# Nanobody substitutions against a fumarate reductase iron-sulfur subunit

The starting design was a 117-residue nanobody (VHH) with no well-defined placement on its target, the fumarate reductase iron-sulfur subunit from Spirochaetales. All structures and binding changes described here were computed, and none was measured experimentally.

Target sequence: MSDSPQNDSQHNDQPQEFQTLSGEPVRMVRFRIARPQREEKWGQYVVPVKGHTTLVDALEWIKSNIDLTLMFRHSCHHGSCGTCGMIVNNNQALACTTRVMDLVEEAEAAGQDRKSFAIEVRPLQTMDHLGDLAVDPARLFRDFPRDADYLRPSEANKGSEVPQEIAEYQRFENCIECGLCVSSCPVVTMRDFMGPAGLASYNREVTKHPERSGELLPQVDSDRGVWGCDRHLACSQVCPTGVYPAKHIVQLQKKIKKTKQEPGKE

Starting design: QWQLVESGGGLVQAGGSLRLSCTASGFTISNSILGWYRQTAGNEREWVAFIYTGGSTEYADSVKGRFTISRDNAKNTVYLQMNSLKPEDTAVYYCAAYDLQYRRPSWGQGTPVTVSS

The predicted pose of the binder on its target:
């Protein structure tokens, strides 16, 4: 036995897998959860997991059985309210639609050691921290356009064919205000930048109300606005509802350029 | 584990020049966006400059034309060349890195710069 490396047999005293009384397989899964406001910055937990266990189920189990002080936000548990946004293994995701065994299988496919593997969970970055995994979503709304129309005409009409391209499902109306896109953007993280949600919301408003273009486009025609995007595409990758904010930003850039090229608009 | 350490700060007369350095340890900067920020007492940290993985740069309006950010991936170091310094450039300067693979920022501890009139 080497004196240098930690022996993996010392990490977990419980079996890696067992069955319930009904015969369902149960796997013990290690979690490492950020608690930035605490003296110990990381909580370590071992959770019994079944095939359908979500991350929010695991967090509730921890709170009920191990650590009553663990703070996190959740509500609907079916991917529609956006409350449970977190960073899971360095990707922003909704905890209620994240299956723990999918994360385990990803780690195993990547060759990670079963006994030392832990699922890492952090609060969304770019948001004000409330405690453990809980954040204040107010930053998300800071850069939305004022007086945005909450009533809109239907974009579908009778007899229209759905094109094969998936871009039609990349509408801002699919947004559940979860903050994953803003949290994932390196530019928002590192400097004052309006961010993908706000900019996508501006593009939606200009698209729906072209008469507002003269008011709204100047508000985003800046390095803090549409020109701050460096096309990292993380925002579109993490969006749970297919808004595709990066495409909206590009569309908004094109609208600004077109305005500057048209006669009588200069 | 991941560390950024700034150096090169100090006292300099207005109109002078100063070069800040920031060396990373525990990770390589090749896949990182790198930046410089500054902060005066009682104020929020202000962005100064970025340099992206491909070498393109961005600057805050207040420093454009006077400051130059550069990177040396072989030395794991980012630089800020500050020319034509003004008293309003007085601040604590921080470097930062954003690792694109891990989506994680890192911050240095800061180096003070004082520009006297």
């Amino acid at each position: 036995m080497s004196d240098s490396p930690q022996n993996d047999s010392q990490h977990n005293d419980q079996p890696q897998e067992f069955q319930t009384l009904s015969g369902e397989p149960v796997r013990m899964v290690r979690f490492r959860i950020a608690r930035p406001q605490r003296e110990e910055k990381w909580g370590q937990y071992v959770v019994p997991v079944k095939g359908h266990t979500t991350l929010v189920d695991a967090l509730e189990w921890i709170k009920s059985n191990i650590d009553l002080t663990l703070m996190f936000r959740h509500s609907c548990h079916h991917g529609s309210c956006g409350t449970c946004g977190m960073i899971v293994n360095n990707n922003q995701a909704l905890a209620c639609t994240t299956r723990v065994m999918d994360l385990v299988e990803e780690a195993e496919a990547a060759g990670q050691d079963r006994k030392s593997f832990a699922i890492e969970v952090r609060p969304l970055q770019t948001m004000d921290h409330l405690g453990d995994l809980a954040v204040d979503p107010a930053r998300l709304f800071r850069d939305f356009p004022r007086d945005a129309d909450y009533l809109r005409p239907s974009e579908a009409n009778k007899g229209s064919e759905v094109p094969q391209e998936i871009a039609e499902y990349q509408r801002f109306e699919n947004c559940i205000e979860c903050g994953l896109c803003v949290s994932s953007c390196p530019v928002v993280t590192m400097r004052d930048f309006m961010g993908p949600a706000g900019l996508a919301s501006y593009n939606r408003e200009v698209t729906k109300h072209p008469e507002r273009s003269g008011e709204l486009l100047p508000q985003v025609d800046s390095d803090r606005g549409v020109w701050g995007c460096d096309r990292h595409l993380a925002c579109s990758q993490v969006c749970p509802t297919g808004v595709y904010p990066a495409k909206h930003i590009v569309q908004l850039q094109k609208k600004i350029k077109k305005t500057k090229q048209e006669p009588g608009k200069e | 584990q991941w560390q950024l350490v700034e150096s090169g700060g100090g006292l300099v007369q207005a109109g002078g020049s100063l070069r800040l350095s920031c060396t990373a340890s525990g990770f390589t900067i090749s896949n990182s966006i790198l930046g410089w920020y500054r902060q005066t007492a009682g104020n929020e940290r202000e962005w100064v400059a970025f340099i992206y993985t491909g070498g393109s740069t961005e600057y805050a309006d207040s420093v454009k034309g006077r400051f130059t950010i550069s990177r040396d991936n072989a030395k794991n170091t980012v630089y800020l060349q500050m020319n034509s310094l003004k008293p309003e450039d007085t601040a604590v300067y921080y470097c930062a890195a954003y690792d694109l693979q891990y989506r994680r920022p890192s911050w240095g501890q800061g180096t003070p710069v004082t520009v006297s009139s």

Residues are numbered sequentially along each chain, without an antibody numbering scheme, and all substitutions were in the binder. Each variant was built from the running best, initially the starting design, and compared with it.

## The CDR3 loop and the CDR2 face

R103→H + R104→H + P105→S, all in CDR3, reduced predicted binding. The variant exchanged two positive side chains for shorter, mostly neutral ones and removed a proline's restraint on the backbone. Neither design could be placed reliably on the target, so contacts could not explain the result.

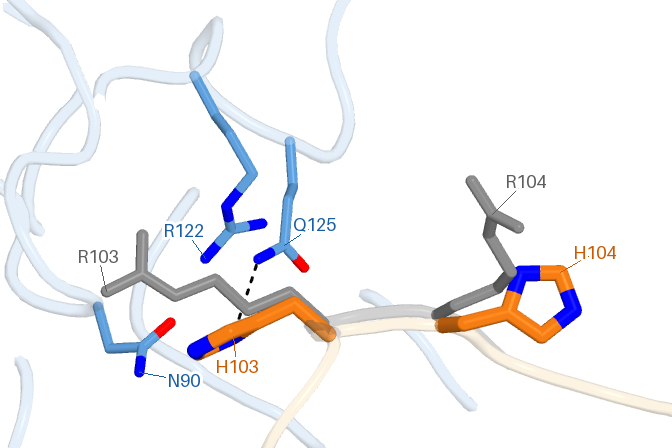
R103→H + R104→H near target N90, R122 and Q125, with the old binder overlaid on the new pose, old side chains in gray, new ones in orange and target residues in blue. In every panel, a dashed line is a polar contact in that particular model; the discussion ignores those that don't recur across predictions.

With R104→W alone, predicted binding was also reduced. A bulky aromatic ring replaced the flexible, charged side chain in CDR3, and the binder's position remained too uncertain to suggest a cause.

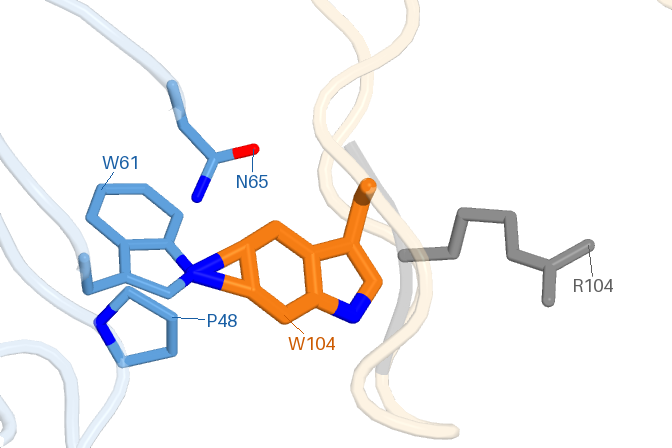
R104→W with target P48, W61 and N65, the old binder overlaid on the new pose.

Combining F50→E in CDR2 with Y98→R + Y102→R in CDR3 reduced predicted binding. Three aromatic side chains became charged at once, again without a dependable pose to interpret. The starting design remained the running best.

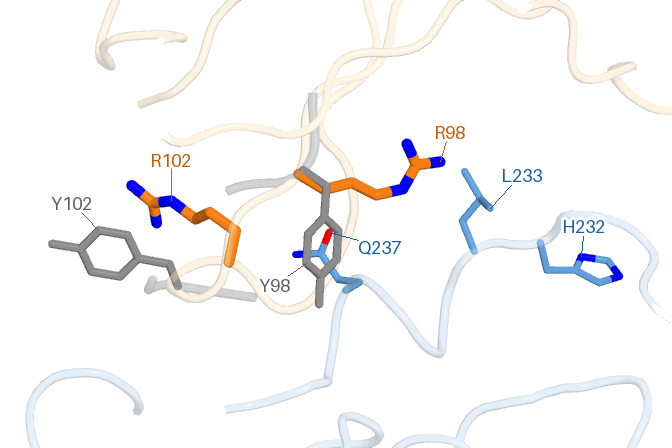
Y98→R + Y102→R with target H232, L233 and Q237, the old binder overlaid on the new pose.

G54→D + E58→K + L100→F improved predicted binding, and all three substitutions were carried forward. The binder now took a defined position. In CDR2, K58 formed a salt bridge with target D230 and a hydrogen bond to the backbone of target W227, although it also lay near the positive charge of target R191. In CDR3, F100 rested against target P186 and H232. Binder D54, in CDR2, made no consistent contact.

Reversing the charge at position 58 plausibly suited the target's aspartate, while phenylalanine offered a flat face to the proline and histidine rings. This variant alone could not divide the credit.

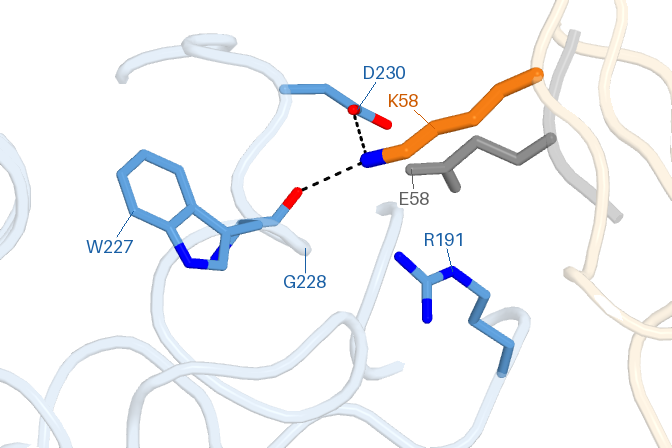
E58→K with target R191, W227, G228 and D230.

## Aromatic and charged patches of the interface

Predicted binding was reduced by I33→V in CDR1 together with F50→E + Y52→H in CDR2. Binder F50 had lain against target M190 and R191. Glutamate there made a salt bridge with R191 but also came close to the negative target D230. Binder Y52 had hydrogen-bonded to D230 and packed against both it and target H232, whereas histidine only grazed D230. Position 33 traded faint contacts with target P186 and H232 for one with M190. Lost packing and charge repulsion may have outweighed the new salt bridge.

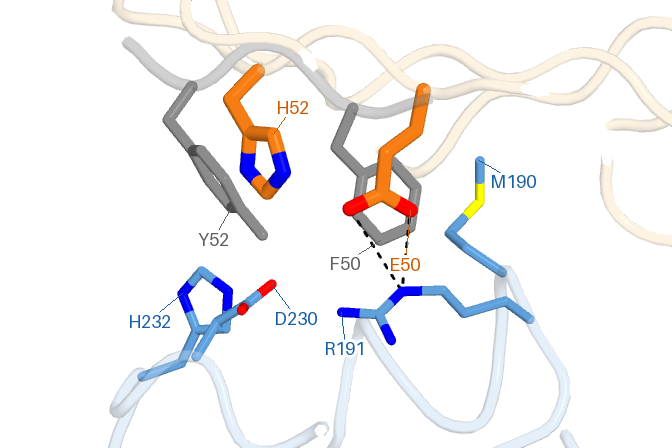
F50→E + Y52→H with target M190, R191, D230 and H232.

The single CDR3 substitution Y98→I greatly reduced predicted binding. The tyrosine had covered P186, T189 and M190 on a helical stretch of the target, and with isoleucine the binder no longer had a reliable placement. A shorter, branched side chain probably could not span the same surface, despite being hydrophobic.

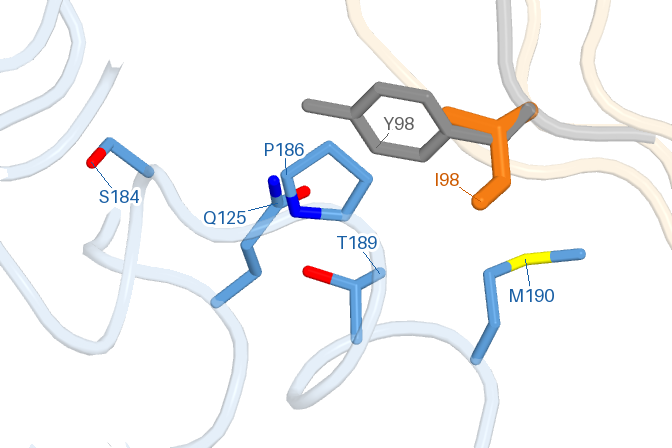
Y98→I with target Q125, S184, P186, T189 and M190, the variant overlaid on the earlier design's pose.

For K58→Q + R103→M + R104→I, predicted binding was sharply reduced. Binder K58 had supplied the salt bridge to target D230. Binder R103 had hydrogen-bonded to target Q92 and made a backbone hydrogen bond with target Q125, while binder R104 had only brushed target R122. Without these three positive side chains, the pose became uncertain. Losing polar anchors in both CDR2 and CDR3 was a likely cause, though their effects were not separated.

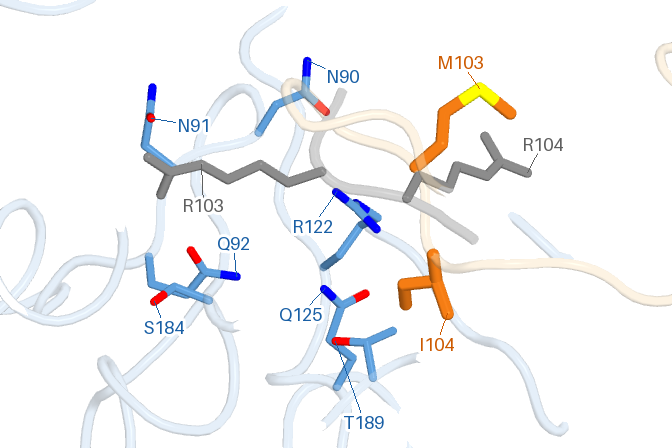
R103→M + R104→I with target N90, N91, Q92, R122, Q125, S184 and T189, the variant overlaid on the earlier design's pose.

## CDR1 and the flanks of CDR3

I33→L, in CDR1, greatly improved predicted binding and became part of the running best. Isoleucine had made marginal contact with target P186 and H232, and leucine made similarly slight contact with target M190. These contacts did not account for so large a gain. Moving the side chain's branch one carbon farther from the backbone may have let neighbouring residues fit better, but that remained conjecture.

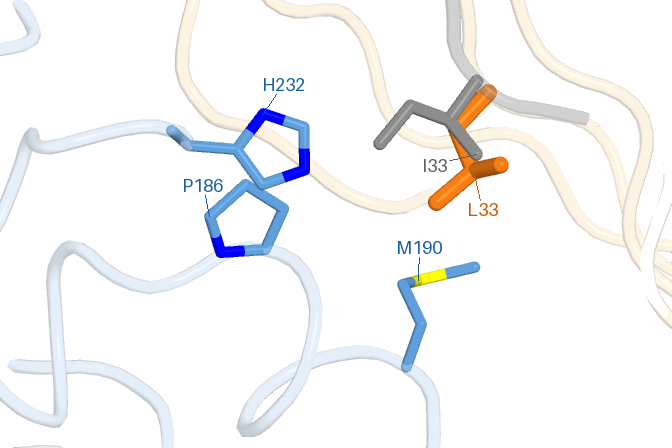
I33→L with target P186, M190 and H232.

A96→V + R103→L + R104→E, all in CDR3, left predicted binding greatly reduced. Valine packed against target M190, which alanine had hardly reached. Leucine lay against target N90, but position 103 gave up its hydrogen bond to target Q92 and its backbone hydrogen bonds with target R122 and Q125. Position 104 lost its light contact with R122.

The whole binder also shifted. Its L33 gained packing against target V187, and its Y52 packed against target G228 and hydrogen-bonded to that residue's backbone. In exchange, binder Y37 lost its packing against M190, and target D230 lost both the Y52 hydrogen bond and the K58 salt bridge. The new contacts apparently did not compensate for the broken polar ones, and the shift could not be traced to any one substitution.

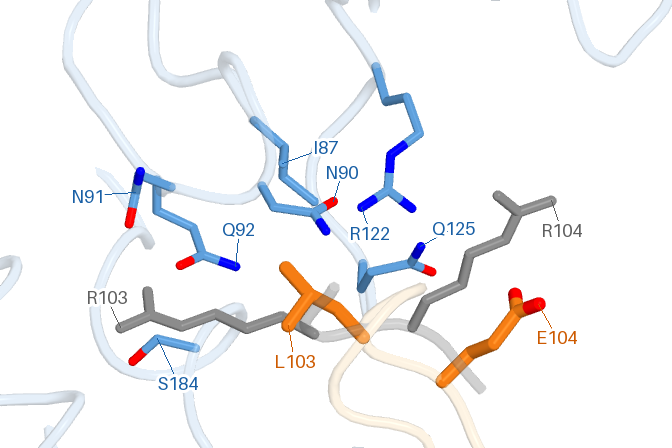
R103→L + R104→E with target I87, N90, N91, Q92, R122, Q125 and S184.

## The rings of CDR2 and CDR3

F100→L, which restored the starting residue at this CDR3 position, reduced predicted binding. Leucine still met target P186 and H232, and new hydrogen bonds appeared from binder Y98 to target Q125 and from binder R103 to target N91. The contacts therefore gave no direct explanation. The reversal did isolate a benefit of phenylalanine in this background, perhaps because its ring fitted the two target rings more closely.

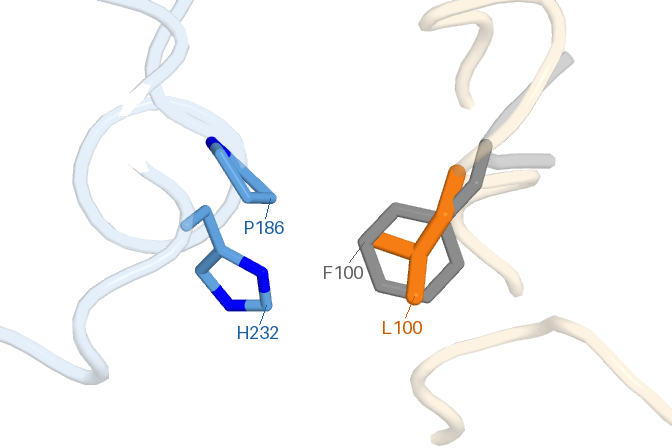
F100→L with target P186 and H232.

Predicted binding was strongly reduced with Y52→K + Y98→T + Y102→V. In the running best, binder Y52 had packed against and hydrogen-bonded to target D230, and binder Y98 had covered target P186, T189 and M190. Binder Y102 had rested on target N90 and made a backbone hydrogen bond with target R122. The variant could not be placed with confidence. Removing three rings probably cost too much packing, even though lysine could in principle pair with aspartate.

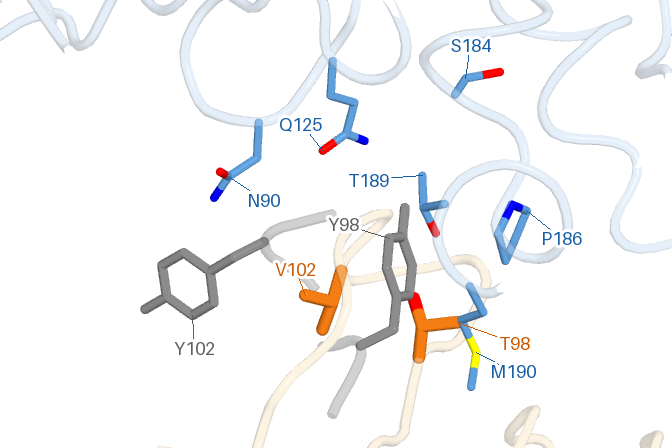
Y98→T + Y102→V with target N90, Q125, S184, P186, T189 and M190.

On its own, Y98→Q greatly reduced predicted binding. Glutamine could still form hydrogen bonds, but it lacked the broad ring that had lain across target P186, T189 and M190, and the pose became unreliable. Polarity alone appeared insufficient at this position.

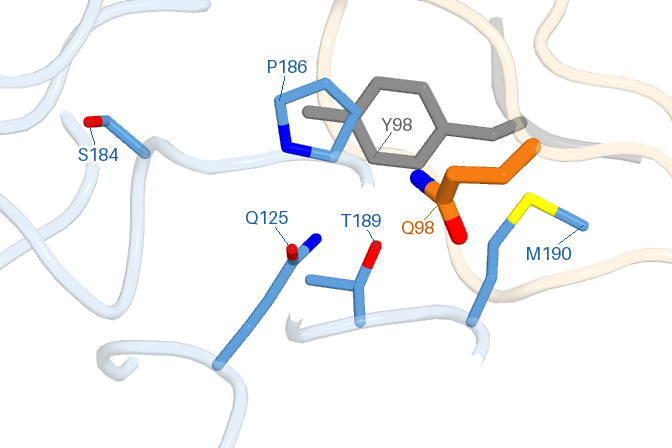
Y98→Q with target Q125, S184, P186, T189 and M190.

When Y98→I was repeated, now in a binder carrying L33, predicted binding was again greatly reduced. The tyrosine's packing against the target helix once more gave way to an uncertain placement. Together with the glutamine result, this suggested that the site depended on the ring's size and shape.

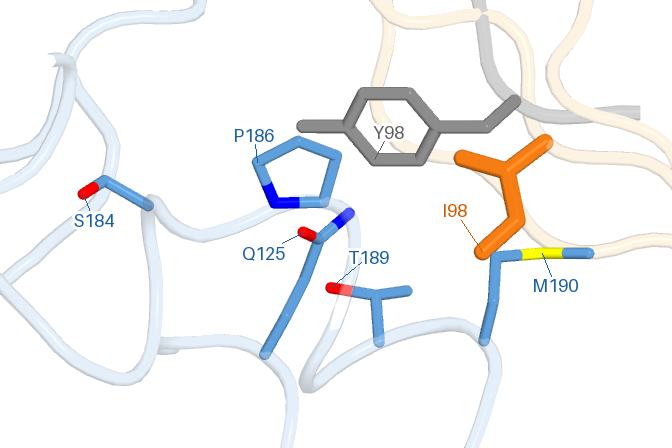
Y98→I with target Q125, S184, P186, T189 and M190.

In CDR2, F50→L reduced predicted binding. Both side chains packed against target M190 and R191, so no lost partner explained the difference. Phenylalanine may have offered a broader surface to those two long, flexible side chains.

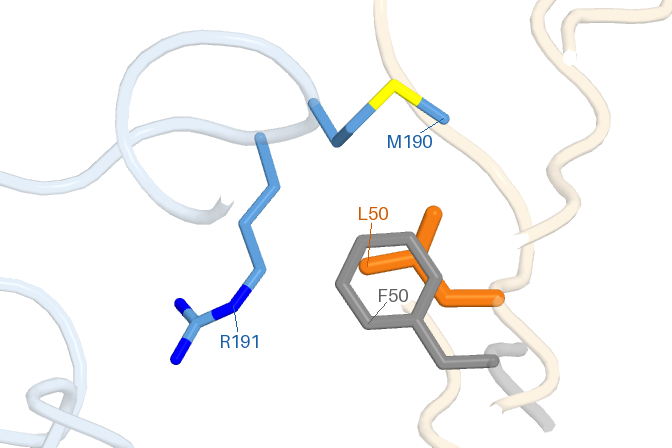
F50→L with target M190 and R191.

## The interface as a whole

The best design overall carried I33→L + G54→D + E58→K + L100→F. Its predicted binding was greatly improved over the start, and its interface was modelled with moderate confidence.

Final design: QWQLVESGGGLVQAGGSLRLSCTASGFTISNSLLGWYRQTAGNEREWVAFIYTDGSTKYADSVKGRFTISRDNAKNTVYLQMNSLKPEDTAVYYCAAYDFQYRRPSWGQGTPVTVSS

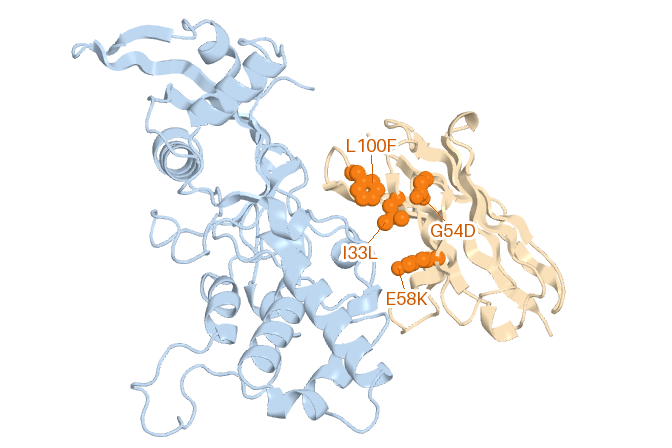
The whole final complex, with the target in pale blue, the binder in pale orange and side chains that differ from the start as orange spheres.

The predictions favored aromatic side chains over the target surface formed by P186, T189, M190, R191 and H232. Single substitutions gave the clearest support to binder Y98, followed by F50 and F100. Binder P105 added packing against T189. From the framework, W47 lay against R191, and Y37 packed against M190 and hydrogen-bonded to its backbone, though neither framework residue was varied. At binder position 33, leucine was strongly preferred to isoleucine despite making little direct contact.

Around this surface, the favored design placed a hydrogen-bond donor (Y52) and a positive charge (K58) against target D230. It also used binder Y102 and R103 to engage target N90, Q92, R122 and Q125. Support for these four binder residues came only from combined substitutions, and binder D54 had no demonstrated role.

The predictions argued against replacing the rings at binder positions 50, 98 and 100 with smaller side chains, even hydrophobic ones. They also disfavored combinations that gave up the polar contacts with target D230 and Q92, even where new packing appeared in return.